# Reshaping a minibinder against a clostridial tRNA-specific adenosine deaminase

The starting design is a helical minibinder of 69 residues that rests its second and third helices against a tRNA-specific adenosine deaminase from Clostridia. All structures and binding outcomes here are computed predictions, and none comes from an assay.

Target sequence: MKEKRPSWHEIFMEHALVASKRSTCLKHKTGAVLVLNNHIIATGYNGAPSKLKHCAATGCMQERDDVRPEERPGLCRAVHAEMNCLIQAAKHGHSVNGGYLYVNHPPCPMCAKLMVNAGISRVYYSGGDLDKTTADILQEADVSLIKL

Starting binder: GPTYAEGRAEGEALLAELAAEGVDEEELAMLRLFFDEVVSEDDDDDDFAIQSARAAVRILRRFLEDARQ

Here is the predicted structure of the unmutated complex.
């Protein structure tokens, strides 16, 4: 490569990182942006639903001393960055069909199903190992999945 | 076209149908949360609210189609 100019995909991933800085999660800060026709039409970060207090105010529910290990998976009330991004797009009445989603974390299988049925055509992710079920869901749905 | 109230009612009906189809409880909880975050009970019937309800209904309907296959 003759130049060090970042690609559009790298730039949109940096926007996802910026969005993640708003996250109130005490463990992992994730962000996402939704791009259609080279425009960011929605952003999201992980955090408790809009009507609940932030984890920064309550402490992480999974890290309480009185919690048994088997109870921990059900205690996290944070909505994932990619889901919040899709929620935001829907609130503006935008069709997201054919859009690209950039998230600075490997998406989980549940979010993969939501992205497929929302019409997302391509997912860019970073920051860790991808769940095989997520990869299988996206591959079967012909949704491109690219690690940056 | 359909009003905001009609779109909200359709979404509620779709969530009920998804439950009747035996959709996994975790997936149903996600779809309920998605719908509730997109569609407010007290919103006015304006263009943005109508489009929001339509967007949520379209996604819920695809999940129902998947559950019925």
């Amino acid at each position: 490569m003759k130049e060090k100019r970042p690609s559009w995909h790298e730039i949109f991933m940096e926007h996802a990182l910026v969005a993640s800085k708003r996250s109130t999660c005490l463990k992992h800060k994730t962000g996402a942006v939704l791009v259609l026709n080279n425009h960011i039409i929605a952003t999201g970060y992980n955090g408790a639903p809009s009507k609940l207090k932030h984890c920064a105010a309550t402490g992480c529910m999974q890290e309480r001393d009185d919690v048994r290990p088997e109870e921990r998976p059900g205690l996290c009330r944070a909505v994932h960055a990619e889901m919040n991004c899709l929620i935001q797009a829907a609130k503006h009445g935008h069709s997201v069909n054919g859009g690209y989603l950039y998230v600075n974390h490997p998406p989980c299988p549940m979010c993969a199903k939501l992205m497929v049925n929302a019409g997302i055509s391509r997912v860019y992710y970073s920051g860790g190992d991808l769940d095989k079920t997520t990869a299988d869901i996206l591959q079967e749905a012909d949704v491109s999945l690219i690690k940056l | 076209g359909p009003t905001y109230a009609e779109g909200r009612a359709e979404g509620e009906a779709l969530l009920a149908e998804l439950a009747a189809e035996g959709v996994d409880e975790e997936e149903l909880a996600m779809l309920r949360l998605f719908f509730d975050e997109v569609v407010s009970e007290d919103d006015d019937d304006d263009d943005f609210a109508i489009q929001s309800a339509r967007a949520a209904v379209r996604i819920l309907r695809r999940f129902l189609e998947d559950a019925r296959q």

Binder helix 2 lays Met30, Leu33, Phe34 and Val38 on a nonpolar target surface that includes Val79, Met83, Leu86, Ile87, Ala90 and Leu114. Near the start of that helix, Glu26 and Glu27 cover target Met110, and farther along, Glu37 reaches target Ser50. Helix 3 runs from Phe48, beside target His92, to Arg62, Phe63 and Asp66, which surround target Asn117.

Each step mutates the running best, initially this design, and is compared with it.

## Across the two contact helices

Step 1 puts valine in place of Phe48, tyrosine in place of Arg62 and valine in place of Phe63. Predicted binding is greatly reduced, and no reliable pose emerges. Phe48 lies against target His92, Arg62 against Asn117, and Phe63 across Lys113, Leu114 and Asn117. Valine has much less reach than phenylalanine and is less suited to a helix, so both ends of helix 3 may lose their grip.

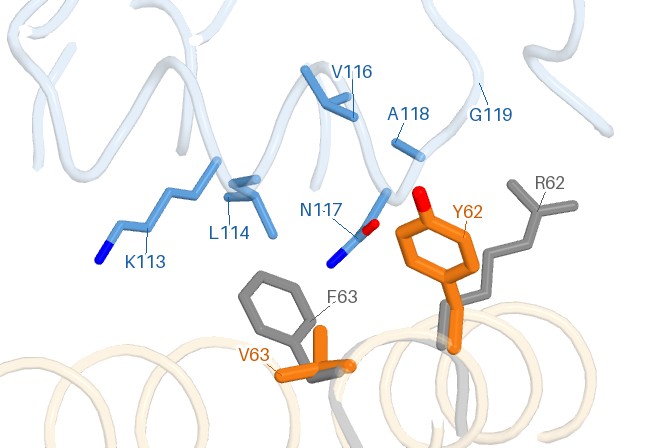
Tyrosine in place of Arg62 and valine in place of Phe63 are overlaid on the earlier pose near target Lys113, Leu114 and Asn117, with old side chains gray, new ones orange and target residues blue. Only one of the repeated predictions is pictured each time, with dashes for its possible hydrogen bonds; only those that persist from model to model count as bonds in the text.

Step 2, with isoleucine in place of Leu33 and methionine in place of Ile59, is computed to be unfavorable. Leu33 ordinarily meets target Pro49, Val79 and Met83, and Ile59 meets Ala118, but the variant cannot be placed with confidence. Both replacements are nonpolar, which suggests a problem of shape at one site or both.

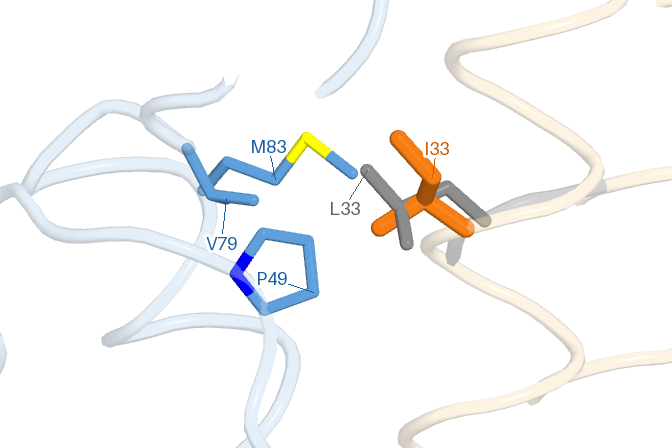
Isoleucine in place of Leu33 is shown beside target Pro49, Val79 and Met83.

Step 3 introduces leucine in place of Phe34, asparagine in place of Ser52 and lysine in place of Arg62. The calculation strongly disfavors the set and leaves its pose uncertain. The mutations remove a ring that spans target Leu86, Ile87 and Leu114, enlarge a serine that hydrogen bonds to the backbone of Ala90 and Lys91, and alter the side chain lying on Asn117. This step cannot separate their effects.

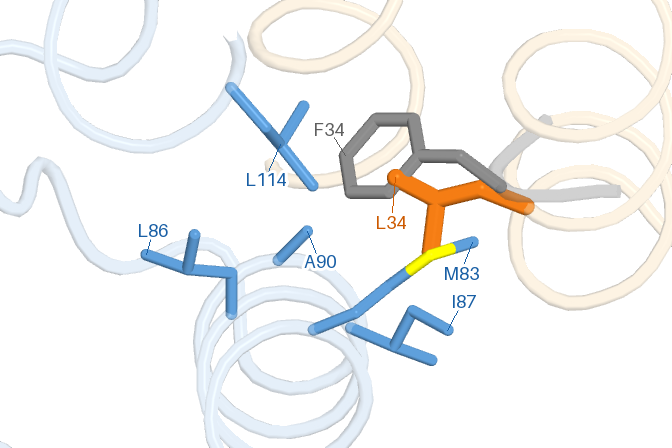
Leucine in place of Phe34 is overlaid on the earlier pose among target Leu86, Ile87 and Leu114.

In step 4, methionine in place of Phe34, glutamine in place of Glu37 and tyrosine in place of Ser52 are predicted to diminish binding sharply. No dependable arrangement is found. Methionine lacks the flat face of Phe34, glutamine removes the charge from the partner of target Ser50, and tyrosine may be too bulky so near the backbone of target Lys91.

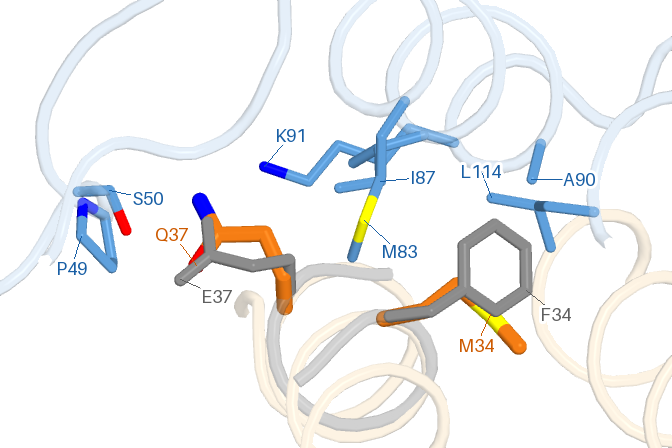
Glutamine in place of Glu37 and methionine in place of Phe34 are overlaid on the earlier pose near target Ser50, Ile87 and Leu114.

Step 5 tries methionine in place of Glu27, alanine in place of Ser52 and alanine in place of Ile59. Predicted binding is heavily reduced, with no clear pose. The binder gives up the Glu27 salt bridge to target Lys113, the serine's hydroxyl, and most of the side chain covering target Ala118. These losses need not matter equally.

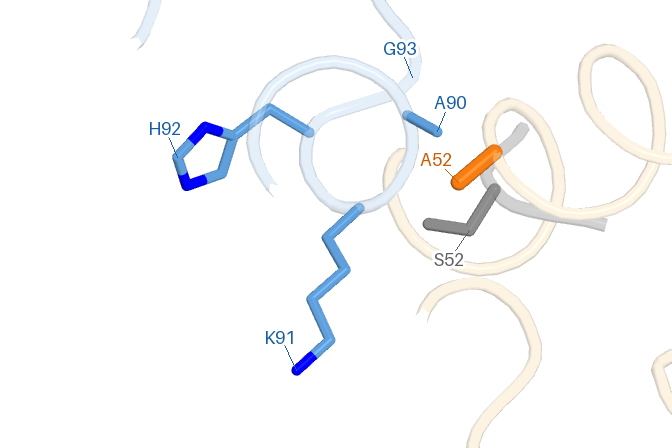
Alanine in place of Ser52 is overlaid on the earlier pose beside target Ala90, Lys91 and Gly93.

## The rim of the interface

Step 6 places aspartate in place of Glu26, and predicted binding is essentially unchanged. Glutamate rests on target Met110, whereas the shorter aspartate keeps the charge but only grazes it. That contact apparently contributes little, and the starting design remains the running best.

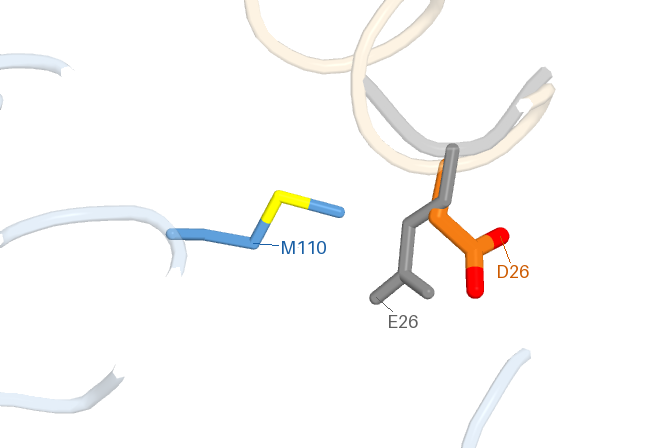
Aspartate in place of Glu26 is shown next to target Met110.

Step 7 pairs lysine in place of Glu37 with glutamine in place of Phe48. The pair is predicted to boost binding and enters the running best. Lys37 keeps the contact with target Ile87, though the hydrogen bonds from this position to Ser50 and Lys91 disappear, and binder Leu33 leaves target Pro49. Gln48 still lies against target His92 and adds a hydrogen bond to the backbone of Lys91. An amide can satisfy exposed backbone as a phenyl ring cannot, which may explain the gain, but neither mutation is tested alone.

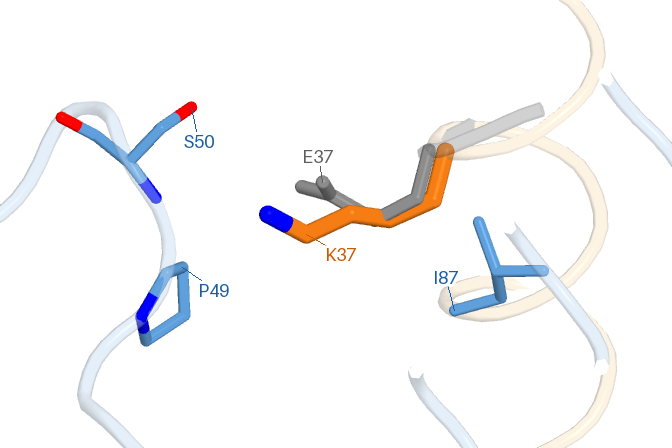
Lysine in place of Glu37 is shown near target Pro49, Ser50 and Ile87.

Step 8, threonine in place of Ala55, is favored by the calculation and is carried forward. In the running best, the alanine only brushes target Ala90. Threonine lightly touches both Ala90 and His94, and binder Gln51 settles against target Gly93. The extra bulk may fill a small gap, although such faint contacts do not fully explain the result.

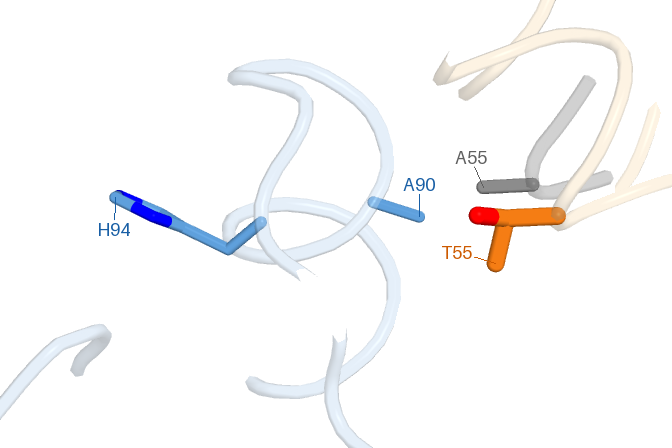
Threonine in place of Ala55 is shown with target Ala90 and His94.

## Around target Asn117 and Ile87

Step 9 combines glutamine in place of Lys37, aspartate in place of Thr55 and isoleucine in place of Arg62. It is computed to be highly unfavorable and yields no trustworthy pose. Isoleucine cannot make the hydrogen bond that Arg62 here offers to the backbone of target Asn117. Aspartate may bring a poorly solvated charge close to Ala90, while glutamine changes the chain lying on Ile87. The cost cannot be assigned to any one of them.

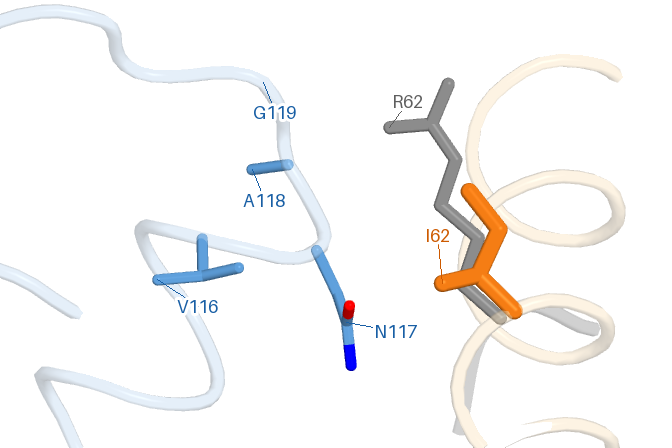
Isoleucine in place of Arg62 is overlaid on the earlier pose near target Val116, Asn117 and Ala118.

With lysine in place of Glu27 and methionine in place of Ile59, step 10 leaves predicted binding severely reduced. The variant's position on the target is unresolved. Lysine turns the salt bridge with target Lys113 into a potential repulsion, and flexible methionine replaces a compact side chain on Asn117 and Ala118. The same methionine appears in step 2, which casts suspicion on it without isolating it.

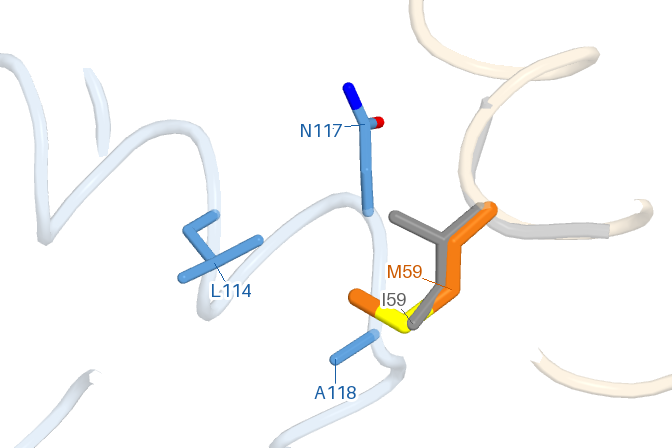
Methionine in place of Ile59 is overlaid on the earlier pose beside target Leu114, Asn117 and Ala118.

Step 11 tests leucine in place of Phe34 by itself, and the mutation is predicted to diminish binding greatly. Of the ring's partners, target Leu86, Ile87 and Leu114, leucine retains only Leu114. Binder Ile59 also loses touch with target Asn117. Being hydrophobic is evidently not enough here, as the side chain seems to need the breadth to span the patch. This mutation could account for much of the loss in step 3.

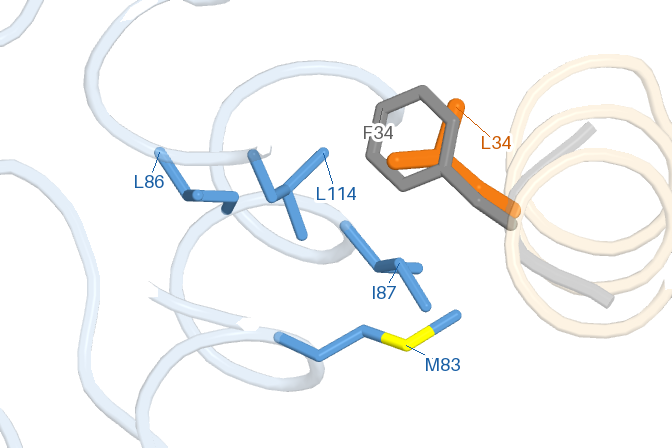
Leucine in place of Phe34 is shown among target Met83, Leu86, Ile87 and Leu114.

Step 12 uses leucine in place of Lys37. Predicted binding is about the same, so lysine stays. Both side chains lie on target Ile87, and binder Phe34 picks up a contact with target Met83. The positive charge appears dispensable, with the hydrocarbon part of lysine doing much the same job as leucine.

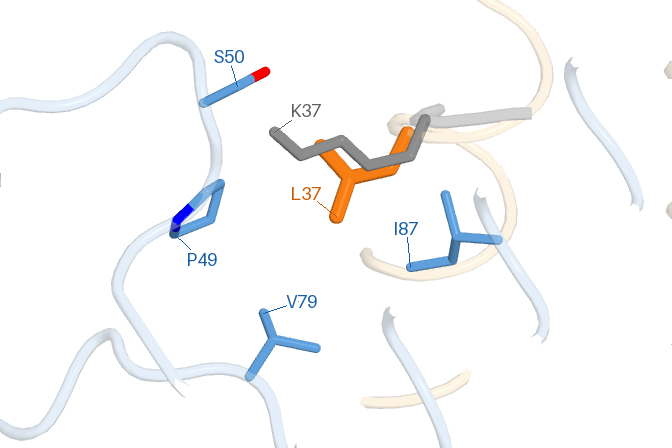
Leucine in place of Lys37 is shown with target Ser50, Val79 and Ile87.

## Helix 2 and the target's Gly93 loop

Step 13 brings isoleucine in place of Glu27, arginine in place of Gln51 and alanine in place of Ser52. Predicted binding is improved, and all three join the running best. Ile27 gives up the salt bridge to target Lys113 but offers Met110 a nonpolar partner. Arg51 keeps the contact with target Gly93 and adds a hydrogen bond to its backbone. Ala52, a good helix former, still rests on Lys91 without the serine's hydrogen bonds. The credit cannot be divided, but neither the salt bridge nor the hydroxyl is essential in this setting. That points tentatively to the shortening of Ile59 as the trouble in step 5.

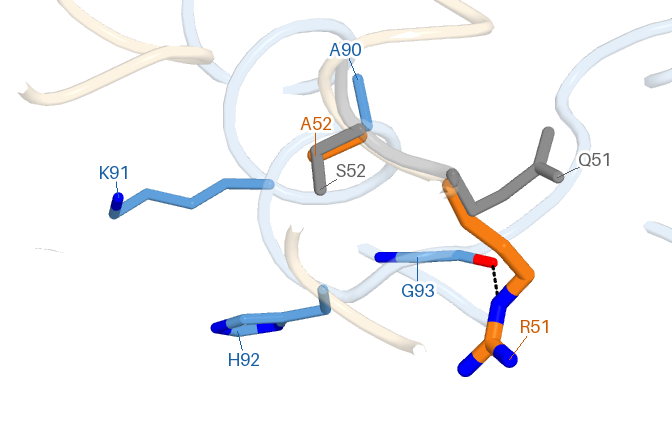
Alanine in place of Ser52 and arginine in place of Gln51 are shown beside target Ala90, Lys91, His92 and Gly93.

Step 14 has aspartate in place of Leu33, tyrosine in place of Phe34 and glycine in place of Lys37. The combination is strongly disfavored by the calculation, which finds no convincing pose. Aspartate brings a charge to target Val79 and Met83, and tyrosine adds a hydroxyl to the nonpolar patch under Phe34. Glycine may loosen the helix, and it removes a lysine that by now hydrogen bonds to target Ser50 as well as covering Ile87.

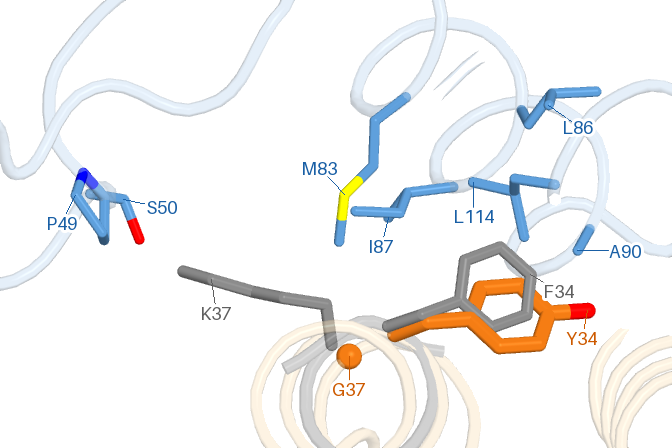
Tyrosine in place of Phe34 and glycine in place of Lys37 are overlaid on the earlier pose near target Ser50, Leu86, Ile87 and Leu114.

In step 15, glutamate in place of Lys37, methionine in place of Arg51 and leucine in place of Ile59 together reduce predicted binding. Several contacts are nevertheless added. Glu37 bonds to both the side chain and the backbone of target Ser50, Leu59 extends to Leu114, and binder Leu33 and Val38 reach target Pro49 and Lys91, respectively. Met51, however, loses the hydrogen bond to target Gly93 and hardly meets that residue. This loss may outweigh the additions, though the contacts alone do not settle it.

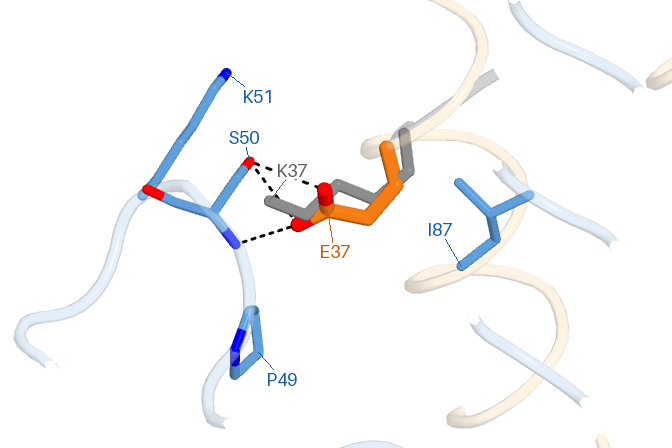
Glutamate in place of Lys37 is shown near target Pro49, Ser50, Lys51 and Ile87.

Step 16, tryptophan in place of Phe34, is computed to be very unfavorable. No firm pose remains, so the double ring probably overfills the space bounded by target Leu86, Ile87 and Leu114. Taken with the leucine result, this suggests a site closely matched to the size and shape of phenylalanine.

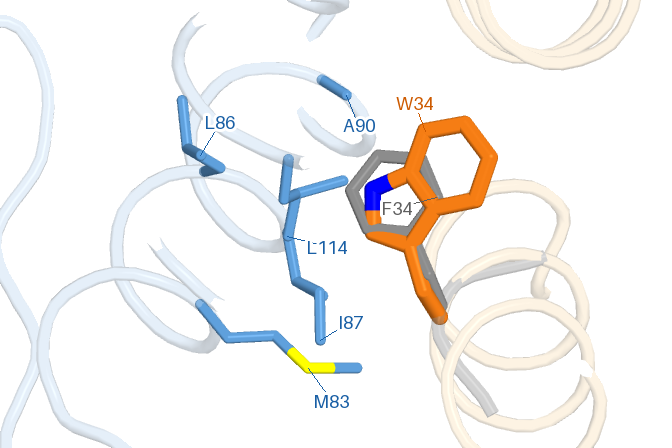
Tryptophan in place of Phe34 is overlaid on the earlier pose among target Met83, Leu86, Ile87 and Leu114.

## The connecting loop and helix 3

Step 17 moves to the binder loop between helices 2 and 3, with glutamine in place of Asp42 and serine in place of Asp46. The calculation favors the pair, and both are kept. Neither aspartate has a lasting contact with the target. Gln42 now hydrogen bonds to the backbone of target Lys91, and the unmutated binder Ser40 also forms hydrogen bonds with that lysine. Ser46 stays clear of the target. Thinning the charge in this very acidic loop may let it adopt a shape that reaches Lys91.

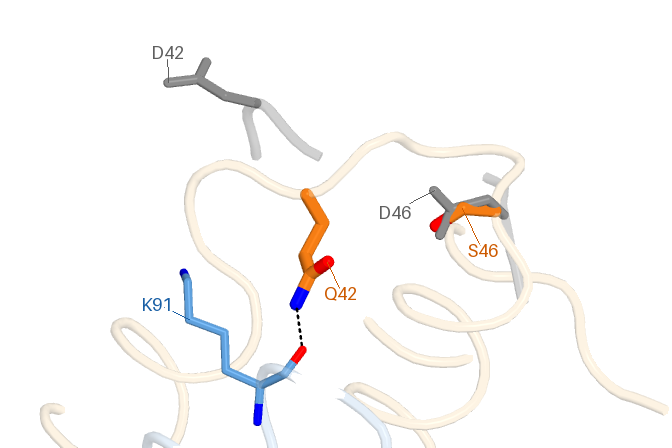
Glutamine in place of Asp42 and serine in place of Asp46 are shown with target Lys91, with the old binder overlaid on the new pose.

Step 18 puts isoleucine in place of Glu26 and tyrosine in place of Ile59. Predicted binding is drastically reduced, and the pose is no longer credible. Position 26 borders target Met110 and has already tolerated one modest change. The large tyrosine ring, crowding target Asn117 and Ala118, is perhaps the likelier cause.

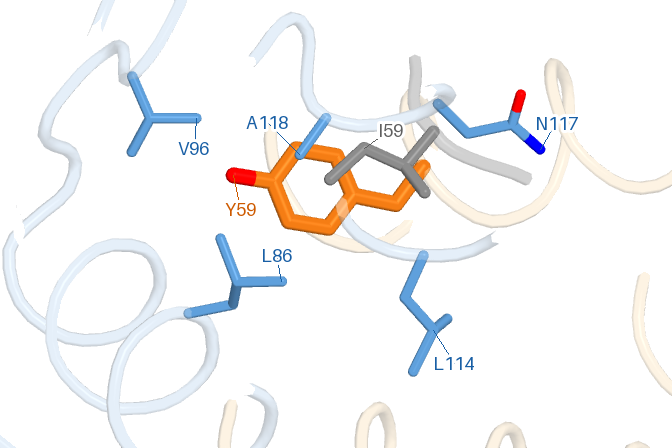
Tyrosine in place of Ile59 is shown near target Leu86, Leu114, Asn117 and Ala118.

Step 19 tries lysine in place of Arg62 and leaves predicted binding practically unchanged, so arginine is retained. Lysine lies along target Asn117 just as arginine does, and binder Arg58 gains a hydrogen bond to the backbone of target Ala118. Either long, basic side chain seems to serve.

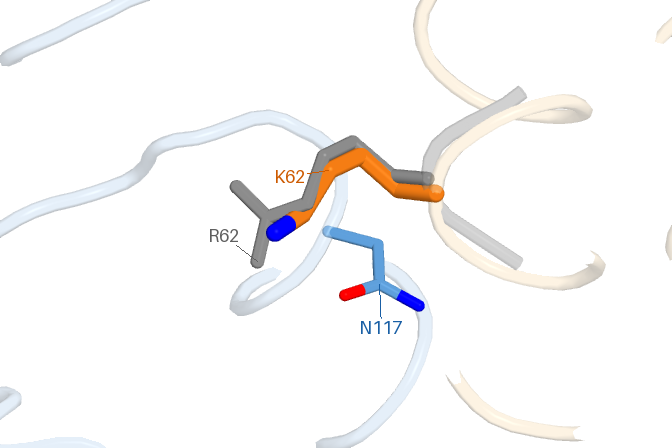
Lysine in place of Arg62 is shown against target Asn117.

## The assembled interface

The best design overall is the one from step 17. It carries Ile27, Lys37, Gln42, Ser46, Gln48, Arg51, Ala52 and Thr55. Its predicted binding is greatly improved over the start, and its interface is modelled with confidence.

Final binder: GPTYAEGRAEGEALLAELAAEGVDEEILAMLRLFFDKVVSEQDDDSDQAIRAARTAVRILRRFLEDARQ

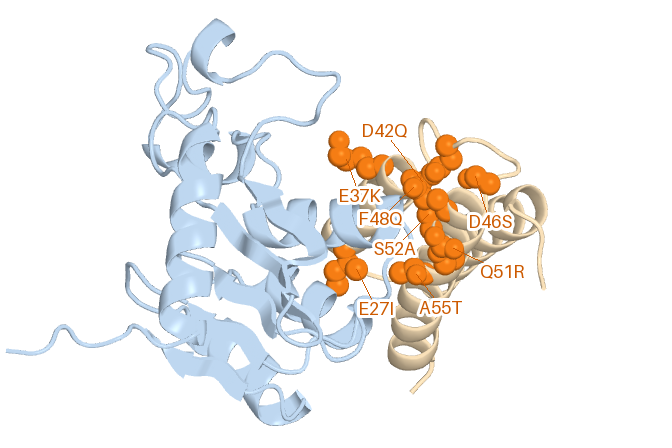
The whole final complex is shown with the target pale blue, the binder pale orange and the side chains that differ from the start as orange spheres.

## What this target wants from a binder

The predictions favor a closely fitted nonpolar center on target Met83, Leu86, Ile87 and Leu114. Binder Phe34 is the clearest requirement, since both leucine and tryptophan are strongly disfavored there. Met30, Leu33, Val38, Ile59 and Phe63 complete this face. Every variant that changes position 33, 59 or 63 has reduced predicted binding, though always alongside other mutations, and positions 30 and 38 are untested.

Along the target stretch from Lys91 to Gly93, the predictions favor polar side chains long enough to reach the backbone, as Gln42, Gln48 and Arg51 do. These arrive in combinations, together with a small alanine at 52 and a less acidic loop. Threonine at 55 is favored on its own. There is more latitude elsewhere: position 26 accepts either acid, 27 can be nonpolar against target Met110, 37 takes lysine or leucine over target Ile87, and 62 takes arginine or lysine beside target Asn117.

The calculations argue against resizing Phe34 and, less conclusively, against reshaping Ile59, shrinking Phe63, enlarging position 52 or placing an acid at 33 or 55. They favor keeping the center intact and adding hydrogen bonds to the target backbone at its edge.